# Reviewing an antibody Fv against the PLCγ2 SH2 domain

Target, the SH2 domain of human phospholipase C gamma-2 (PLCγ2): WYYDSLSRGEAEDMLMRIPRDGAFLIRKREGSDSYAITFRARGKVKHCRINRDGRHFVLGTSAYFESLVELVSYYEKHSLYRKMRLRYPV

Starting Fv: VH: QITLKESGPTLVKPTQTLTLTCTFSGFELDRYGAGISWIRQPPGKALEWLALILTTPYILNNPSLKSRLTVTKDTSKNQVVLTMTNMDPVDTATYYCARDKNLNYFDYWGQGTLVTVSS VL: DIQMTQSPSSLSTSVGDRVTITCRASQGEFDYAAWYQQKPGKAPKLLIYETDALQSGVASRFSGSGSGTDFTFTISSLQPEDVATYFCQQGGDKLITFGQGTKLEIK

Predicted starting complex, target first:
Amino acid sequence: WYYDSLSRGEAEDMLMRIPRDGAFLIRKREGSDSYAITFRARGKVKHCRINRDGRHFVLGTSAYFESLVELVSYYEKHSLYRKMRLRYPV
Amino acid sequence: QITLKESGPTLVKPTQTLTLTCTFSGFELDRYGAGISWIRQPPGKALEWLALILTTPYILNNPSLKSRLTVTKDTSKNQVVLTMTNMDPVDTATYYCARDKNLNYFDYWGQGTLVTVSS
Amino acid sequence: DIQMTQSPSSLSTSVGDRVTITCRASQGEFDYAAWYQQKPGKAPKLLIYETDALQSGVASRFSGSGSGTDFTFTISSLQPEDVATYFCQQGGDKLITFGQGTKLEIK
């Protein structure tokens, strides 16, 4: 589910072709020390930035993780958006 | 039942330090999005987010104010404390604490406390 | 910095009318919004979270929509108790930012 070099547009194209809520990927944002999660919920593709803050990975401004693996594992068990959990790594 | 209540002084002189306490019940802080934010609103103006604290020692502050803000917690008392230095009349506002949820929305708010900064 | 620009800044209309308020984020990769109602002397009340989710206990005449940087809040049929100031909020980006507010009144 991790992509070292994938644009926002490429990620949208990939997930628009997968008719499954809970489909997701994480991508490194080009030219930055930050990431994004791209996911499908309620038939739409959405994006959320994952920032680095020292050693931590921060989803938006309020959810802290020690690793991207921990972030994914957490949202496989807990709702990320509108009762959607991460289910289908792309 | 989830509750939050702000307490502290209602009048502060310019240059003084403001200290406000948020006492909460009915939930616990966690690092996965159950946090407390401080938000202020000058009379007749927009809401301004000040800071967020989670169960971790990591704290997020509004960058425009970060040199003036300190947020601490006392988990044994279910309290979060905001300290804001060098108060100025433009800091006159109602100060709220609110429960911050995953993806940064505020579902429960304290009643707010008006802090007036004047000579 | 992300700025939330709300439109209109004030609105006066009749009971039963459809009300539309818009909010535009200056930029951001995160495309969530929340909407709050605030009556004089009261704390804000969450109405809509995660762009289009209705908070528990909120009347069904309230709705939200949008994506990217453009978000819309709608009251399908204005009621007298809906007189308030309404704020949008960007969720889950670098900073938590509120719109400047829309003051809604009845003619």
């Amino acid at each position: 589910w991790y992509y070292d070099s994938l644009s926002r547009g490429e990620a949208e194209d990939m997930l628009m072709r997968i008719p499954r809520d809970g489909a997701f990927l994480i991508r490194k944002r080009e030219g930055s020390d930050s990431y994004a999660i791209t996911f499908r919920a309620r038939g739409k593709v959405k994006h959320c930035r994952i920032n680095r803050d020292g050693r931590h990975f921060v989803l938006g401004t309020s959810a802290y993780f020690e690793s991207l693996v921990e972030l994914v594992s957490y949202y496989e068990k807990h709702s990320l958006y509108r009762k959607m959990r991460l289910r289908y790594p792309v | 039942q989830i509750t939050l209540k702000e307490s502290g002084p209602t009048l502060v002189k310019p240059t003084q330090t403001l200290t406000l306490t948020c006492t909460f019940s009915g939930f616990e802080l966690d690092r996965y999005g159950a946090g407390i934010s401080w938000i202020r609103q000058p009379p007749g103006k927009a809401l301004e987010w000040l800071a967020l604290i989670l169960t971790t020692p990591y704290i997020l502050n509004n960058p425009s104010l970060k040199s003036r803000l300190t947020v601490t917690k006392d988990t044994s008392k279910n309290q979060v404390v905001l300290t804001m230095t060098n108060m100025d009349p433009v800091d006159t506002a109602t100060y709220y604490c609110a429960r911050d949820k995953n993806l940064n929305y505020f579902d429960y708010w304290g009643q707010g406390t008006l802090v007036t900064v004047s000579s | 910095d992300i700025q939330m620009t709300q439109s209109p800044s004030s609105l006066s209309t009749s009971v039963g009318d459809r009300v539309t308020i818009t909010c535009r984020a200056s930029q951001g990769e995160f495309d969530y919004a929340a909407w709050y109602q605030q009556k004089p002397g009261k704390a804000p009340k969450l109405l809509i979270y995660e762009t289009d989710a209705l908070q528990s206990g909120v009347a069904s005449r309230f709705s939200g929509s949008g994506s990217g940087t453009d978000f819309t809040f709608t009251i399908s049929s204005l009621q007298p108790e809906d007189v308030a100031t309404y704020f949008c909020q960007q969720g889950g980006d670098k900073l938590i930012t509120f719109g400047q507010g829309t003051k809604l009144e009845i003619k």

Binder residues carry H: or L: for the heavy or light chain, target residues have no prefix, and numbering is sequential along each chain. The heavy chain covers the stretch from Leu59 to Phe65 and the helix bearing Glu70, Tyr74 and Tyr75. The light chain faces a basic surface including Arg8, Arg27, Arg29, Arg49 and Arg82, along with Cys48 and Tyr81.

All structures and binding effects here are computed predictions, not experimental results. Each mutant is made from and compared with the parent sequence, the best design so far.

## 1. H:Leu103Val

H:Leu103, in CDR-H3, rests against Leu59 and Leu80. With valine, predicted binding is greatly reduced. No reliable pose emerges, but the shorter, beta-branched side chain probably cannot reach this hydrophobic patch.

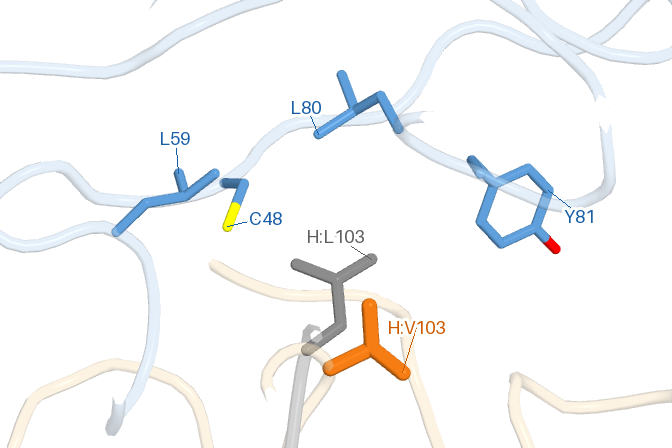
H:Leu103Val near Leu59 and Leu80, with the old side chain gray, the new one orange and target residues blue. The close-ups each come from a single predicted structure, whose polar contacts are dashed; the text goes by what most predictions agree on, which may be fewer bonds.

## 2. L:Phe30Leu

L:Phe30, in CDR-L1, lies against Cys48. Leucine is computed to be unfavorable. The mutant's placement is uncertain; a branched side chain may fit this strand less well than the flat ring.

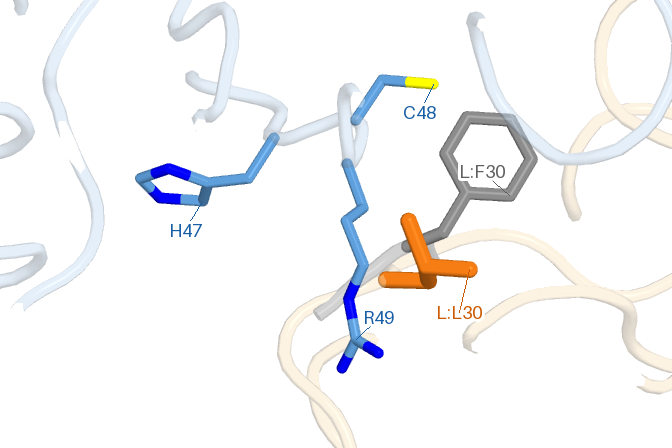
L:Phe30Leu beside His47, Cys48 and Arg49.

## 3. H:Arg31Lys/H:Asp100Glu/H:Asn104Gly/L:Glu29Asp

H:Arg31 pairs with Glu66 and Glu70, H:Asp100 grazes Ser62, H:Asn104 hydrogen-bonds to Thr61 and Ser62, and L:Glu29 pairs with Arg27 and Arg29. This mutant is expected to be a much weaker binder. Its contacts cannot be assigned. Losing the asparagine's hydrogen bonds is a plausible cost, but no substitution is isolated.

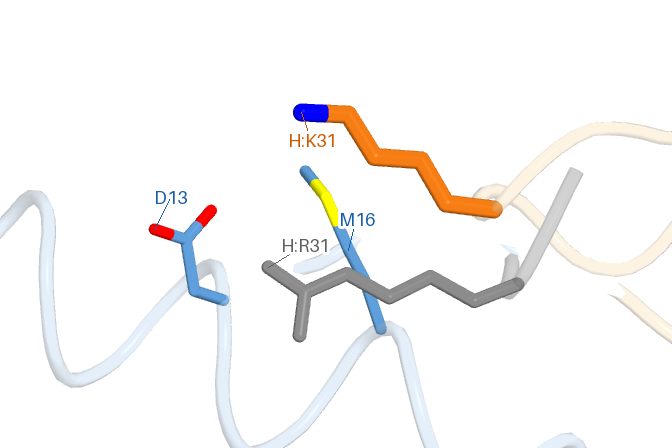
H:Arg31Lys with Asp13 and Met16, the parent overlaid on the mutant's pose.

## 4. L:Asp52Trp

L:Asp52, in CDR-L2, forms a salt bridge with Arg82. Tryptophan is computed to be strongly unfavorable. The complex has no dependable geometry, plausibly because a bulky neutral ring replaces an acid facing a basic surface.

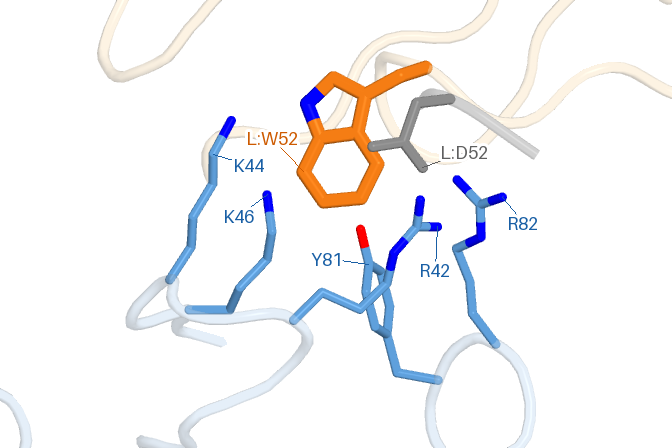
L:Asp52Trp among Lys44, Lys46, Tyr81 and Arg82.

## 5. L:Glu29Gln

L:Glu29, in CDR-L1, makes salt bridges with Arg27 and Arg29, and its backbone hydrogen-bonds to Arg8. Predicted binding is sharply reduced with glutamine, and the pose is unresolved. Since the amide is nearly the same size as the acid, the missing charge is the likely cause.

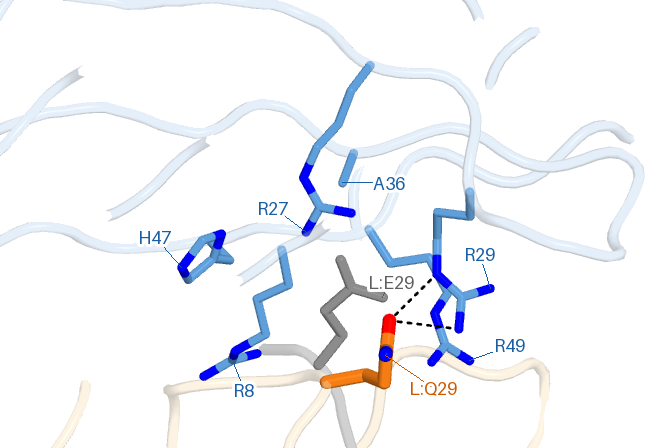
L:Glu29Gln with Arg8, Arg27 and Arg29.

## 6. H:Arg31Ile

H:Arg31, in CDR-H1, bridges to Glu66 and Glu70 and shares a backbone hydrogen bond with Tyr64. The isoleucine mutant is expected to be a weaker binder. It cannot be placed with confidence, but a hydrocarbon side chain presumably leaves the glutamates without their partner.

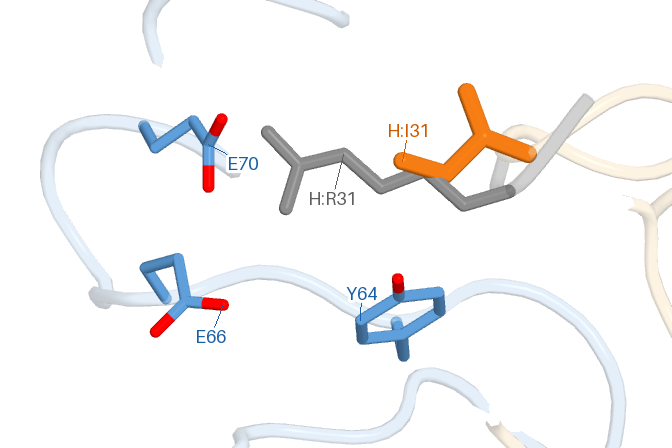
H:Arg31Ile near Tyr64, Glu66 and Glu70.

## 7. H:Leu52Ser/L:Phe30Ser/L:Ala53Asp/L:Leu95Phe

H:Leu52 contacts Ser62, L:Phe30 contacts Cys48, L:Ala53 meets Arg82, and L:Leu95 brushes Thr61. Predicted binding is essentially unchanged, and the parent sequence stays.

H:Ser52 has no steady contact, and L:Phe95 remains peripheral. L:Ser30 hydrogen-bonds to the Arg49 backbone, while L:Asp53 pairs with Arg42 and bonds to Tyr81. These polar gains may offset the lost packing.

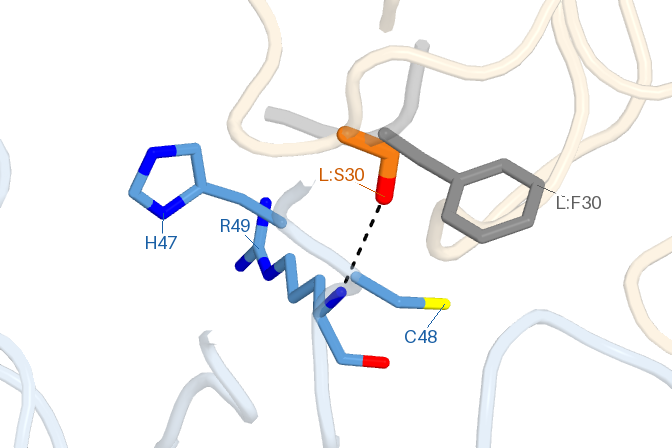
L:Phe30Ser beside His47, Cys48 and Arg49.

## 8. H:Tyr58Lys

H:Tyr58, in CDR-H2, leans on Asp53 and Tyr64. Lysine reduces predicted binding. No trustworthy pose is available; a slender, flexible chain may replace the ring's packing poorly, even with an acid nearby.

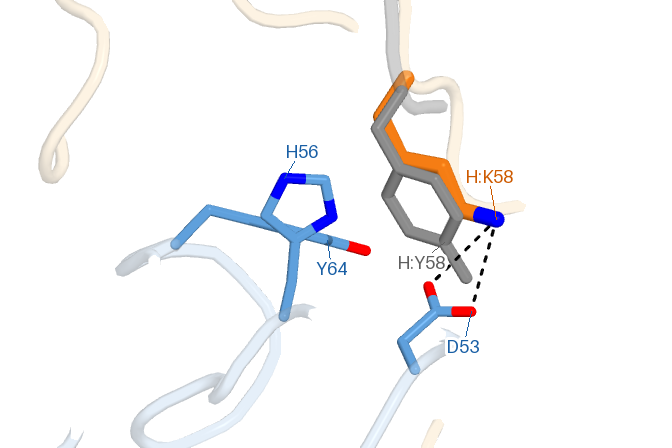
H:Tyr58Lys near Asp53, His56 and Tyr64.

## 9. L:Asp93Asn

L:Asp93, in CDR-L3, only skims Arg49, Gly60 and Thr61. Asparagine is computed to be highly unfavorable, leaving the binding mode uncertain. Such light contacts do not explain the loss, though attraction to the basic surface may contribute.

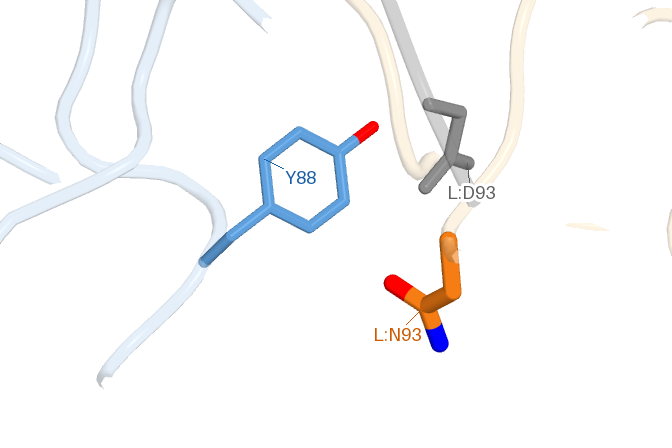
L:Asp93Asn with Tyr88, the parent overlaid on the mutant's pose.

## 10. H:Tyr58Arg

Arginine replaces the ring that lies against Asp53 and Tyr64. Predicted binding is about the same, so tyrosine is retained. H:Arg58 keeps the Tyr64 contact, forms a salt bridge with Asp53 and hydrogen-bonds to His56. Its flat guanidinium group may stand in for a ring better than lysine's amine does.

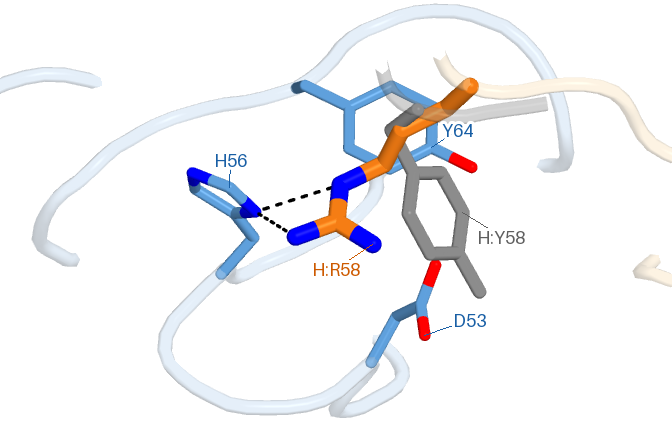
H:Tyr58Arg near Asp53, His56 and Tyr64.

## 11. H:Tyr32Ile

H:Tyr32, in CDR-H1, sits against Phe65 and Tyr74 and hydrogen-bonds to Glu70. With isoleucine, predicted binding is improved, and this mutant becomes the parent sequence.

H:Ile32 gives up the hydrogen bond but keeps both aromatic neighbors and adds Ala63. Elsewhere, H:Asp100 gains a bond to Ser62, while H:Arg31 loses Glu66. A compact hydrophobic residue probably seats better in this patch.

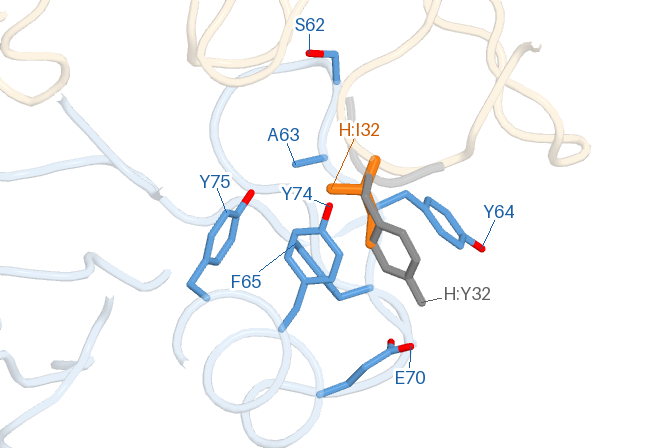
H:Tyr32Ile among Ala63, Phe65, Glu70 and Tyr74.

## 12. H:Arg31Leu/L:Phe30Tyr/L:Ala53Asp/L:Asp93Gln

In the new parent sequence, H:Arg31 engages Glu70 and the Tyr64 backbone, L:Phe30 touches Cys48 and Gly60, L:Ala53 meets Arg82, and L:Asp93 pairs with Arg49. The combination is expected to be a far weaker binder. It yields no credible pose. Removing the charges at H:31 and L:93 would fit mutants 6 and 9, though the effects cannot be separated.

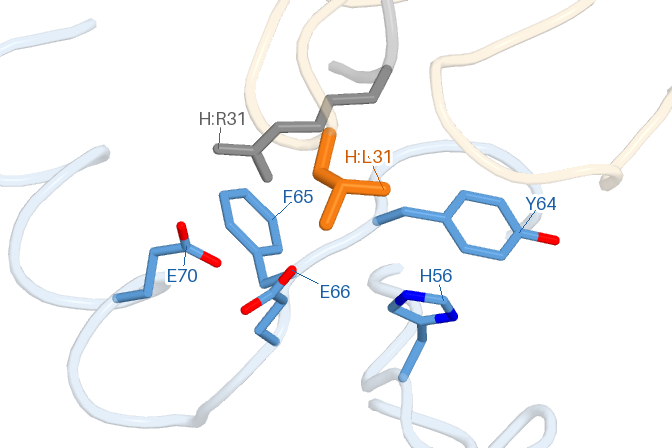
H:Arg31Leu near Tyr64, Glu66 and Glu70.

## 13. H:Arg31Val/H:Asn104Tyr/L:Tyr32Pro/L:Gly92Asn

H:Arg31 holds Glu70 and Tyr64, H:Asn104 hydrogen-bonds to Thr61, L:Tyr32 lies against Cys48 and Tyr81, and L:Gly92 grazes Gly60 and Thr61. Predicted binding is greatly reduced, and the new contacts are unknown. Lost polar bonds, crowding by tyrosine and a proline-distorted CDR-L1 are all possible causes.

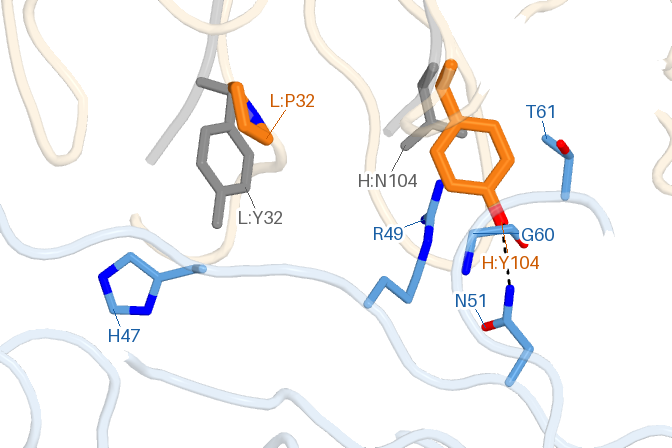
H:Asn104Tyr and L:Tyr32Pro with His47, Arg49 and Thr61, the parent overlaid on the mutant's pose.

## 14. H:Arg31Lys

H:Arg31 pairs with Glu70 and bonds to the Tyr64 backbone through both its side chain and its main chain. Lysine is computed to be unfavorable. It preserves the salt bridge but loses the bonds to Tyr64, and nearby H:Gly33 loses its backbone bond to Ser62. Positive charge alone therefore seems insufficient here.

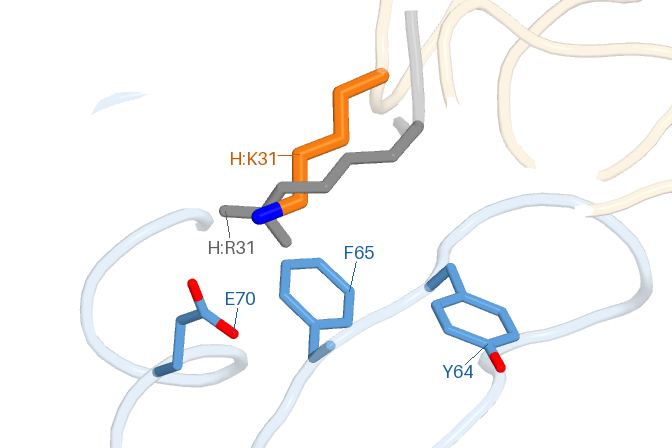
H:Arg31Lys beside Tyr64, Phe65 and Glu70.

## 15. L:Glu29Gln

L:Glu29 now bridges Arg8, Arg27 and Arg29 and shares a backbone bond with Arg49. The glutamine mutant is again expected to be a much weaker binder, with no settled pose. The same result in a second background supports a need for negative charge in this arginine cluster.

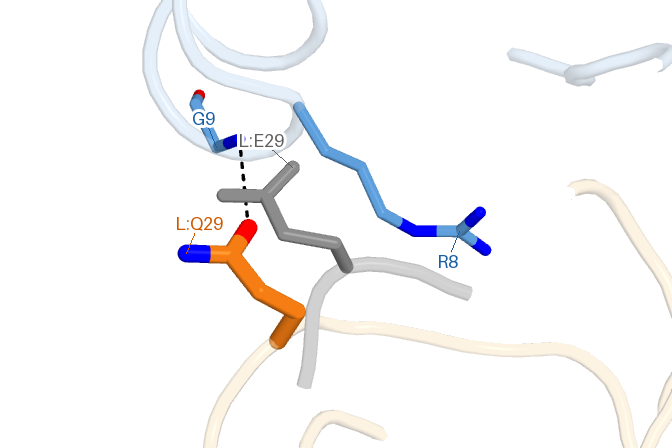
L:Glu29Gln with Arg8 and Gly9, the parent overlaid on the mutant's pose.

## 16. H:Asp100Glu/L:Glu29Asp/L:Tyr32Phe/L:Gly92Val

H:Asp100 hydrogen-bonds to Ser62, L:Glu29 occupies the arginine cluster, L:Tyr32 contacts Cys48 and Tyr81, and L:Gly92 skims Gly60 and Thr61. Together the substitutions are computed to be favorable, and all four enter the parent sequence.

H:Glu100 bonds to Thr61, L:Asp29 keeps the salt bridges, L:Phe32 adds Phe39, and L:Val92 reaches Arg49. Added packing with charges preserved may explain the gain, but no single substitution can be credited. H:Asp100Glu and L:Glu29Asp also appear in mutant 3, which points suspicion there toward the other two changes.

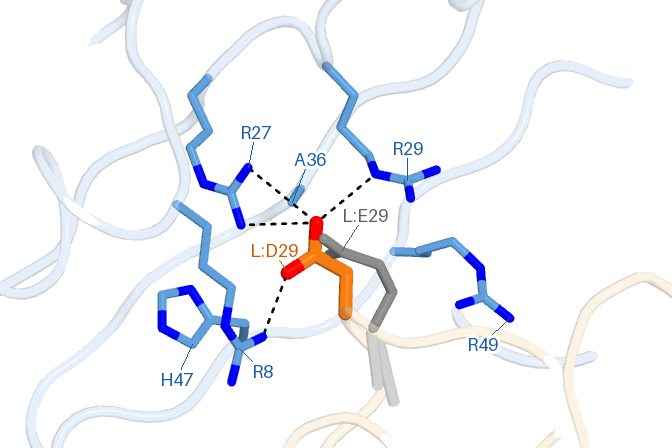
L:Glu29Asp among Arg8, Arg27, Arg29 and Arg49.

## 17. L:Leu95Arg

L:Leu95, in CDR-L3, makes only glancing contact with Thr61. Arginine improves predicted binding and is carried forward. It too scarcely reaches Thr61, so its own contacts do not explain the result. The effect may be indirect, as H:Leu54 gains contact with Tyr64 and L:Gln27 bonds to Arg49.

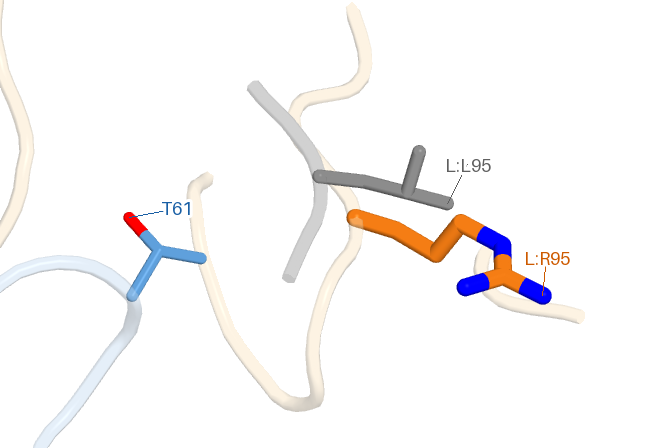
L:Leu95Arg near Thr61.

## 18. L:Asp52Glu

L:Asp52 now pairs with Lys46 and Arg82 and hydrogen-bonds to Tyr81. With glutamate, predicted binding is reduced. The longer acid keeps Lys46 and Tyr81 but trades Arg82 for Lys44. Across the interface, H:Arg31 loses a bond to Tyr64 and H:Ile32 loses Ala63, suggesting that the extra length shifts how the Fv sits.

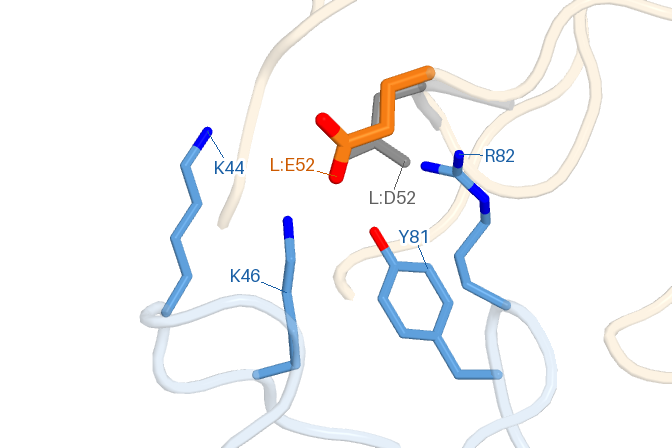
L:Asp52Glu among Lys44, Lys46, Tyr81 and Arg82.

## 19. H:Tyr58Lys/L:Asp52Glu/L:Gly91Ala/L:Ile96Val

H:Tyr58 rests on Tyr64, and L:Asp52 engages Lys46, Tyr81 and Arg82. L:Gly91 and L:Ile96 both brush Thr61. The set is computed to be strongly unfavorable.

H:Lys58 pairs with Asp53, L:Glu52 bridges Lys44, Lys46 and Arg82, L:Ala91 meets Thr61, and L:Val96 stays marginal. However, H:Arg31 loses Glu70 and a bond to Tyr64, and H:Glu100 loses its bond to Thr61. The new salt bridges apparently do not compensate. The first two substitutions each reduce predicted binding alone, but their shares here are unknown.

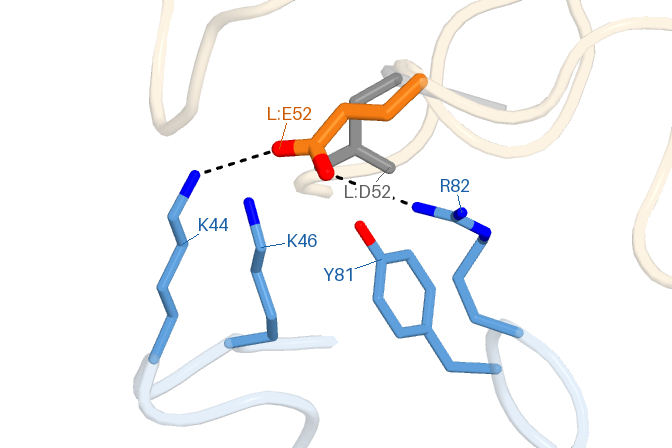
L:Asp52Glu with Lys44, Lys46, Tyr81 and Arg82.

## The resulting design and what the target wants

The best design is mutant 17: VH: QITLKESGPTLVKPTQTLTLTCTFSGFELDRIGAGISWIRQPPGKALEWLALILTTPYILNNPSLKSRLTVTKDTSKNQVVLTMTNMDPVDTATYYCAREKNLNYFDYWGQGTLVTVSS VL: DIQMTQSPSSLSTSVGDRVTITCRASQGDFDFAAWYQQKPGKAPKLLIYETDALQSGVASRFSGSGSGTDFTFTISSLQPEDVATYFCQQGVDKRITFGQGTKLEIK

It carries H:Tyr32Ile/H:Asp100Glu/L:Glu29Asp/L:Tyr32Phe/L:Gly92Val/L:Leu95Arg. Its interface is modelled with confidence, and it is expected to be a much stronger binder than the starting Fv.

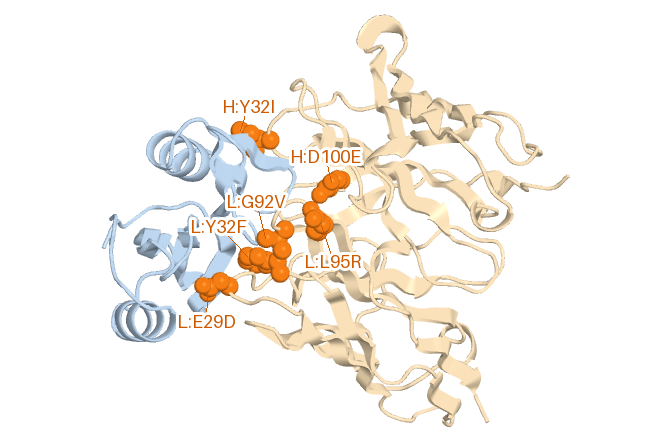
The final complex, with the target pale blue, the binder pale orange and side chains that differ from the start as orange spheres.

On the light chain, the predictions favor acids facing the basic surface: aspartate or glutamate at L:29 for Arg8, Arg27 and Arg29, the shorter aspartate at L:52 for Lys46 and Arg82, and aspartate at L:93. L:Phe30, L:Phe32 and L:Val92 supply packing around Cys48 and Arg49, although the last two are supported only within a group, and serine at L:30 is tolerated in one combination. Arginine is favored at L:95 for reasons that remain unclear.

On the heavy chain, they favor arginine at H:31 for Glu70 and the Tyr64 backbone, isoleucine at H:32 against Ala63, Phe65 and Tyr74, and leucine's reach at H:103 toward Leu80. H:58 suits a flat group, tyrosine or arginine, against Tyr64. H:Glu100 and H:Asn104 provide hydrogen bonds around Thr61, though neither position is tested alone.

The predictions argue against neutralizing the light-chain acids, shortening H:Leu103, or adding salt bridges at the expense of the CDR-H1 contacts. Even conservative substitutions deserve caution: lysine at H:31 and glutamate at L:52 keep the charge, yet both reduce predicted binding.